# Antibody substitutions against 5-hydroxyisourate hydrolase

The target was 5-hydroxyisourate hydrolase from Purpureocillium lilacinum, an enzyme of uric acid breakdown.

Target sequence: MAPQAGKDSITCHVLDTTAGRPAKGIRVVLEQTSSSAAAAGQAQPATFEARTDDDGRITRWQATGAASSSLTVDDVLASVKGASRWALRFDTESYFGEGKTFFPEATIIFRVDEGQHYHVPLLLSPYSYTTYRGS

Starting antibody Fv: VH: QVQLVQSGSELKKPGASVKVSCKASGYFSDESLFHWVRQAPGQGLEWMGWILAERSFATYADDFKGRFVFSLDTSVSTAYLQISSLKAEDTAVYYCARNNLGDEENEYWGQGTLVTVSS VL: DIVMTQSPLSLPVTPGEPASISCKSSQSLFFSGDGKNYVAWYLQKPGQSPQLLIYWASKRASGVPDRFSGSGSGTDFTLKISRVEAEDVGVYYCKQHFRGHAFGQGTKLEIK

Predicted complex (target, then binder):
Amino acid sequence: MAPQAGKDSITCHVLDTTAGRPAKGIRVVLEQTSSSAAAAGQAQPATFEARTDDDGRITRWQATGAASSSLTVDDVLASVKGASRWALRFDTESYFGEGKTFFPEATIIFRVDEGQHYHVPLLLSPYSYTTYRGS
Amino acid sequence: QVQLVQSGSELKKPGASVKVSCKASGYFSDESLFHWVRQAPGQGLEWMGWILAERSFATYADDFKGRFVFSLDTSVSTAYLQISSLKAEDTAVYYCARNNLGDEENEYWGQGTLVTVSS
Amino acid sequence: DIVMTQSPLSLPVTPGEPASISCKSSQSLFFSGDGKNYVAWYLQKPGQSPQLLIYWASKRASGVPDRFSGSGSGTDFTLKISRVEAEDVGVYYCKQHFRGHAFGQGTKLEIK
């Protein structure tokens, strides 16, 4: 089954609350936890990467690591029965500049059930961040 | 075509509280950003902070952390500035301004609200 | 905190003559992510709310006459008025919005 055009089932949105603008160009890694990969019988956790667009959004991911370059997030989610755990890792230091943030990286670990869509917003400043499950 | 209409002037004694309103005409979204700006008599403009409509996320400039609280009521398209424990040096005109997140050109200002704190 | 320093603070001008206002920031206002300088210029006419003139250091806001221009990058920015008119009287502010917001002290432009 083809994924919905233009979007993967896990998306994120980064807003720079100090600047009052979308956080463009942040590198983000989306990865399956090792325990979830092991429970699914996978040799390695699935890993994905993208950068936020002009609106601070990521709606499509590119597989990285040993996985096939054509592997999608939805392919991995379809292969897992029940809930799994995933992490989003935001390269906040590159965005703000070296030494310009208390958080050189921001990490959000969350649960994903099969057949669901997940939107993960990040309200980001150099010394604080807030996340929640979005729409 | 957004209009911001602020509440009328206020005369208060030290130690009291005041709540200034800023009503926006028309629709605002989660990306609406409301700024508050203070101008003491004969002085320049001071940015106090903003509140983002998404989750009513407020950011305060350092000098305005504490007695100053921003809030929103989206059901009536209104932003609020509340100042507690008023001091004489809080006497100023308080402006609200609005733009959408990332939109630097379309910026709208209220007419200002004079708050006078006098014993 | 990023400090914006304006000069001059008072600017008497003969009508028809040019005017120039300088604004210096304590840190660079250039954002490499989009290539823009996050400086705006405002005019506050007597008895009125501030009015946006220039954003991104050099882009005129809608309805602003072309006699107003902004320039500069990094830490040094300039607002120029090619020919001052009576309606230009008021206080001019630069503002940074690279990280937080901060206004300069203001430059009072008066007709002499």

The site centred on the target's strand and loop from L15 to P22, flanked by Y95, L123 and Y132. Binder residues are marked HC (heavy chain) or LC (light chain) and numbered sequentially along each chain. All structures were predicted, and every effect reflects a computed assessment of the interface rather than a measurement.

## LC R99K and G100L

LC R99K with G100L sent computed binding sharply down from the starting design. In CDR-L3, LC R99 had rested against target T18, while LC G100 formed a backbone hydrogen bond with it. The variant could not be placed reliably, leaving its contacts unknown.

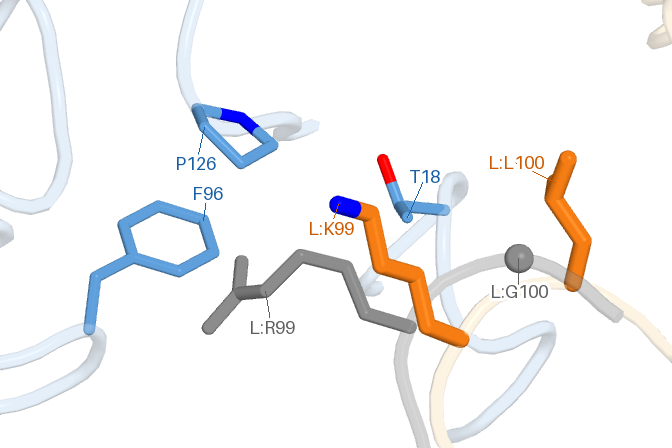
LC R99K and G100L near target T18, F96 and P126, with old side chains gray, new ones orange and target residues blue. Dashes in these pictures mark polar contacts in a single prediction; a bond that most other predictions lack is treated as absent in the text.

## LC R99K

With LC R99K alone, the modelled interface also deteriorated severely, again without a dependable structure. This substitution could therefore account for the previous loss. Lysine kept the charge, so arginine's broad guanidinium group probably mattered near target T18.

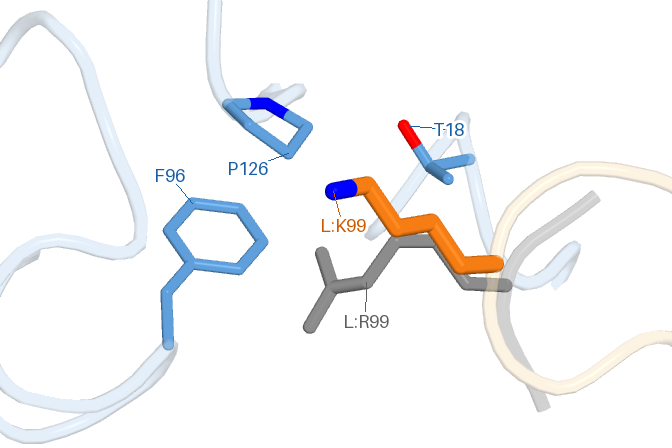
LC R99K beside target T18, F96 and P126.

## HC L33S, HC L101Y and LC F31Q

Combining HC L33S, HC L101Y and LC F31Q lowered computed binding steeply. HC L101 in CDR-H3 had nestled against target L15, G20, R21 and P22, HC L33 had grazed G20, and LC F31 had leaned on Y95. All became more polar, but the uncertain structure could not show which change mattered.

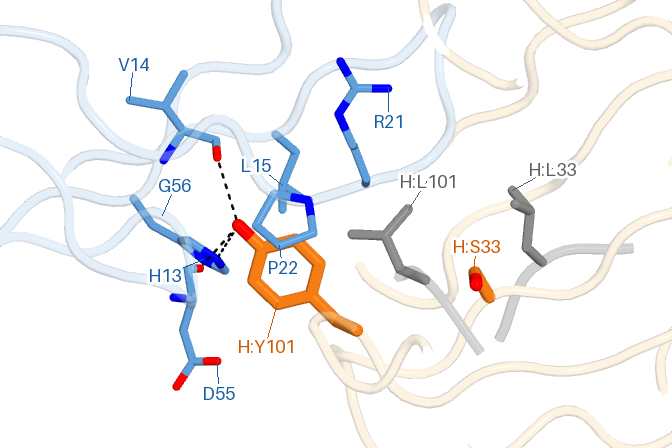
HC L101Y and L33S near target H13, L15, R21 and P22.

## LC G33H

The modelled interface improved with LC G33H, which was carried forward. This CDR-L1 glycine had only brushed target K24, whereas histidine also reached G25, S94 and Y95. The contacts were light, but the ring may have filled empty space at the site's edge.

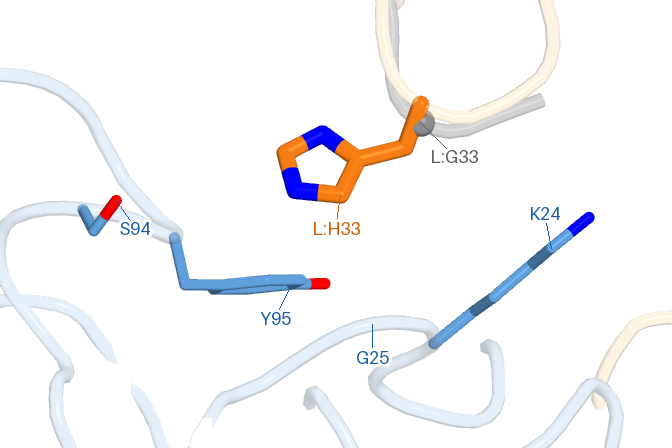
LC G33H with target K24, G25, S94 and Y95.

## HC L52F, HC F57L and LC G100S

HC L52F, HC F57L and LC G100S together reduced computed binding relative to the best design so far. In CDR-H2, HC F52 sat more firmly on target L15 than leucine had, while HC L57 retained T17 and L123 but lost T130. LC S100 lacked glycine's backbone bond to target T18. These losses plausibly outweighed the added packing.

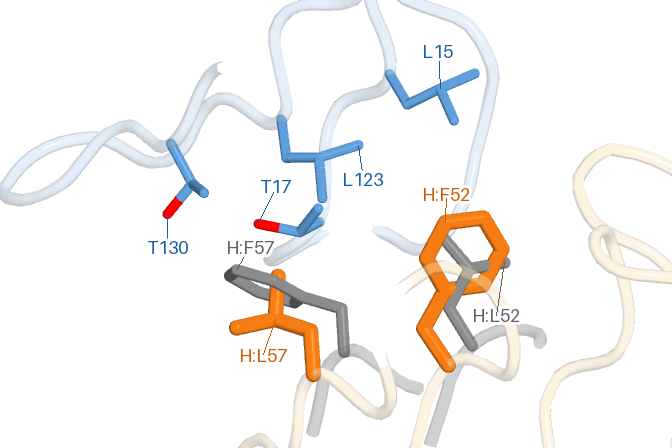
HC F57L and L52F with target L15, T17, L123 and T130.

## HC L52H and LC G100S

Pairing HC L52H with LC G100S made the modelled interface deteriorate greatly, leaving no trustworthy placement. The serine had also appeared in the previous, milder loss, so a polar histidine beside hydrophobic target L15 was a suspect, though it was never tested alone.

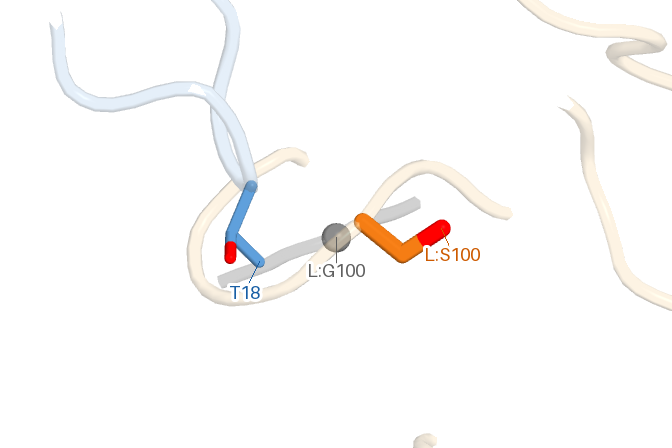
LC G100S beside target T18.

## HC E31Y

Computed binding went down with HC E31Y in CDR-H1. Glutamate had formed a salt bridge with target R57. Tyrosine instead hydrogen-bonded to target H13 and R57 and lay against H13 and L15, while HC L33 lost its packing on G20. In this background, the new contacts apparently did not repay those losses.

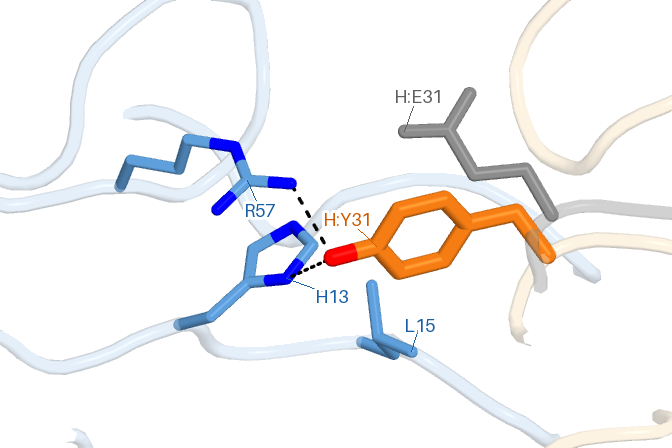
HC E31Y with target H13, L15 and R57.

## LC Y38V

LC Y38V caused a large fall in computed binding. The CDR-L1 tyrosine had lain against target R21, and the variant had no reliable binding position. Valine was probably too short to replace an aromatic face against arginine.

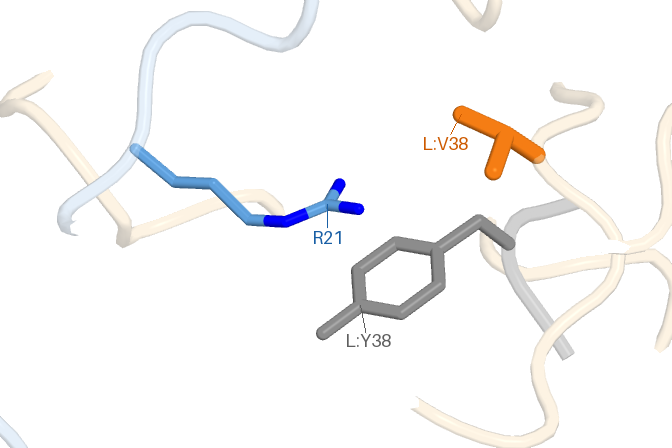
LC Y38V beside target R21.

## HC E54L

HC E54L improved the modelled interface and was kept. The CDR-H2 glutamate had hydrogen-bonded to and packed against target Y132, whereas leucine made only glancing contact with L15, L123 and Y132. The contacts did not explain the gain, although removing a charge from these hydrophobic surroundings may have helped.

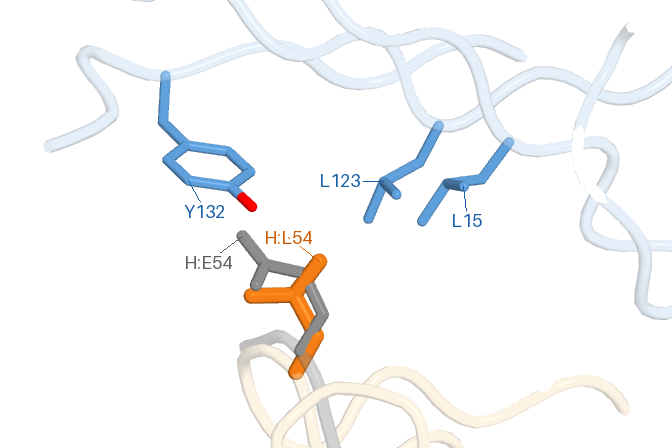
HC E54L among target L15, L123 and Y132.

## LC Y38F and G100L

With LC Y38F and G100L, computed binding went up, and both were retained. LC F38 stayed against target R21 without the hydroxyl. LC G100 had by then only skimmed target T18, whereas leucine packed against it and restored the backbone bond.

Nearby, LC R99 gained a salt bridge to target D16 and a hydrogen bond to T18, and LC H33 bonded to the K24 backbone. HC W50 lost packing on target T17, and LC R99 its bond to the F96 backbone. The loops seemed to have settled differently, though neither substitution could be credited alone.

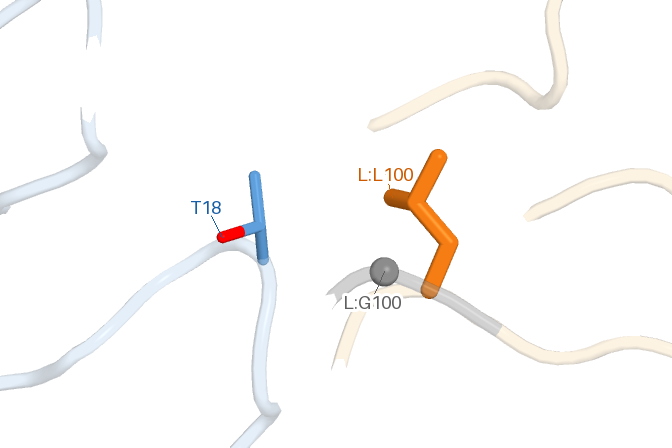
LC G100L beside target T18.

## LC R99T

The modelled interface deteriorated with LC R99T. Arginine had paired with target D16, hydrogen-bonded to T18 and lain against T18, F96 and P126, while threonine scarcely reached T18. Taken with the lysine result, this suggested a need for arginine's reach and bonding geometry.

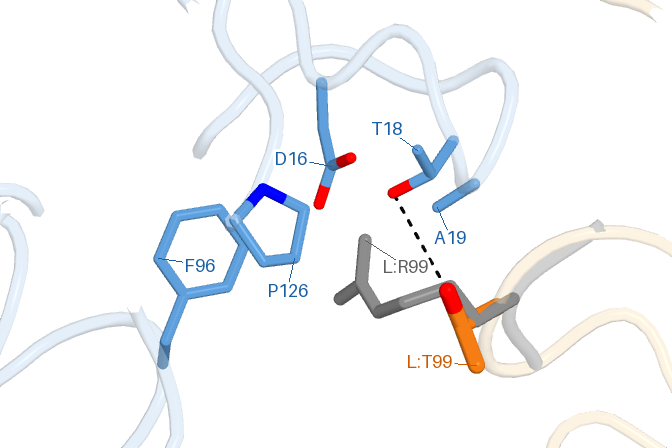
LC R99T near target D16, T18, F96 and P126.

## HC L33H and T59L

Computed binding dropped heavily after HC L33H and T59L, and the complex became uncertain. HC L33 had pressed on target G20, and HC T59 had hydrogen-bonded to the T17 backbone. Adding a polar ring at the former or removing the hydroxyl at the latter could have been responsible.

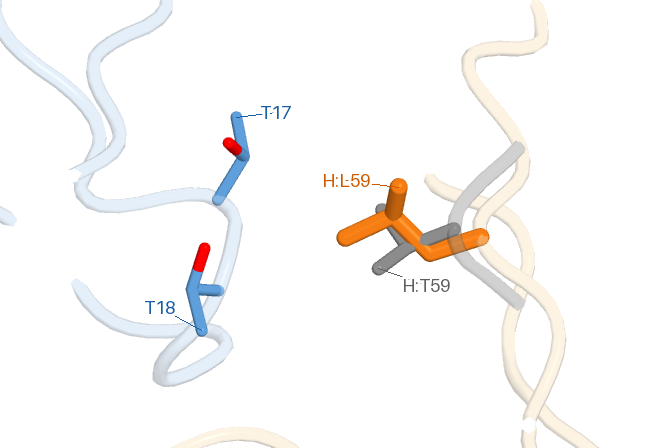
HC T59L near target T17 and T18.

## HC W50Y, HC L54V and LC F38V

HC W50Y, HC L54V and LC F38V brought a severe deterioration of the modelled interface, with no credible placement. HC W50 had bonded to the target's T17 backbone and covered T18 to G20, while HC L54 had made only light contacts. Valine at LC 38, opposite target R21, had already been very damaging alone, so the HC substitutions could not be judged.

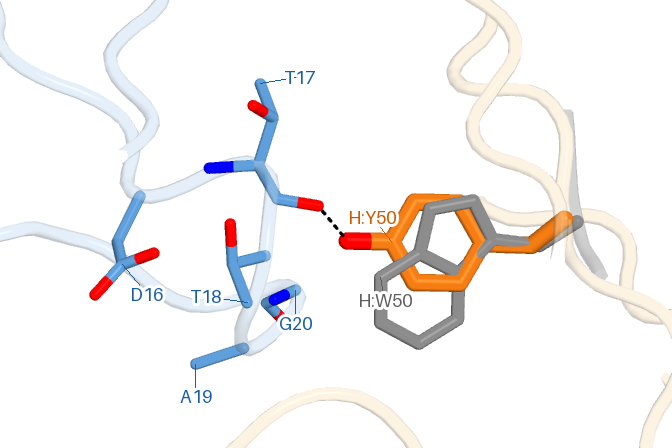
HC W50Y along target D16 to G20.

## HC E31Y, LC H97E and LC F98Y

HC E31Y with LC H97E and F98Y raised computed binding, and all were kept. HC E31 had by then only grazed target R57, whereas tyrosine hydrogen-bonded to it and packed on H13. With no salt bridge left to lose, tyrosine may have cost less than before. Both CDR-L3 positions kept their backbone bonds to target R21, whose positive charge might also have suited LC E97. The individual contributions remained unresolved.

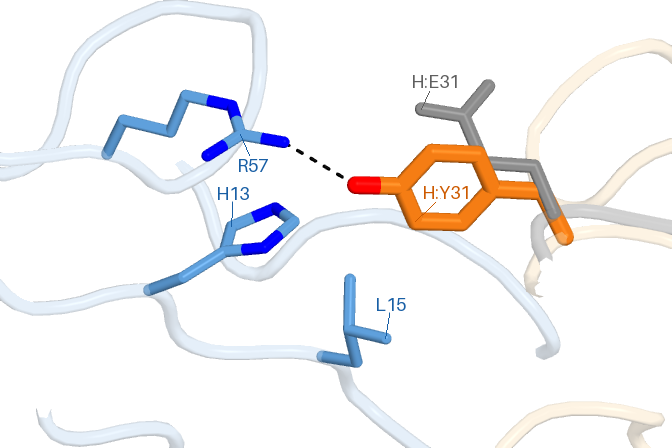
HC E31Y with target H13, L15 and R57.

## The resulting design

That variant was the best overall, with a confidently modelled interface and computed binding far above the start. It carried HC E31Y and E54L, plus LC G33H, Y38F, H97E, F98Y and G100L.

Final sequences: VH: QVQLVQSGSELKKPGASVKVSCKASGYFSDYSLFHWVRQAPGQGLEWMGWILALRSFATYADDFKGRFVFSLDTSVSTAYLQISSLKAEDTAVYYCARNNLGDEENEYWGQGTLVTVSS VL: DIVMTQSPLSLPVTPGEPASISCKSSQSLFFSHDGKNFVAWYLQKPGQSPQLLIYWASKRASGVPDRFSGSGSGTDFTLKISRVEAEDVGVYYCKQEYRLHAFGQGTKLEIK

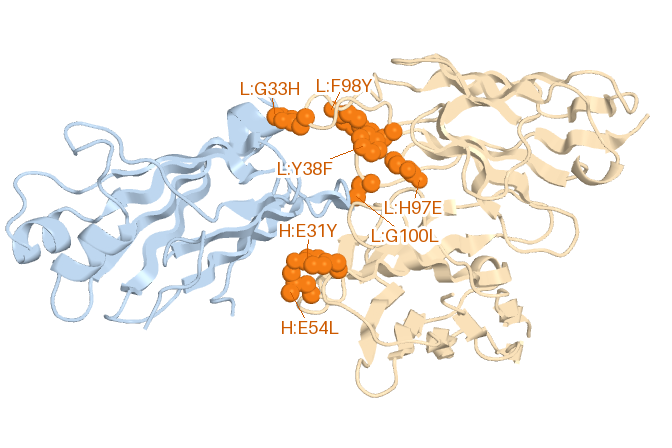
The final complex, with the target pale blue, the binder pale orange and side chains changed from the start as orange spheres.

## What the predictions favored

The predictions favored a close grip on target D16 to P22, with arginine at LC 99 for D16 and T18, an aromatic ring at LC 38 for R21, and backbone bonds from LC 97, 98 and 100 and HC G102. The central contacts of HC W50, F57, T59 and L101 were retained, though these positions were only changed in combinations. At the edges, histidine suited LC 33 and leucine suited HC 54, while LC L100 and HC Y31 featured in gains only alongside other substitutions.

The clearest choices to avoid were lysine or threonine at LC 99 and valine at LC 38. Weaker evidence argued against polar replacements for the leucines at HC 33, 52 and 101, and against giving up a salt bridge to target R57 where one had formed.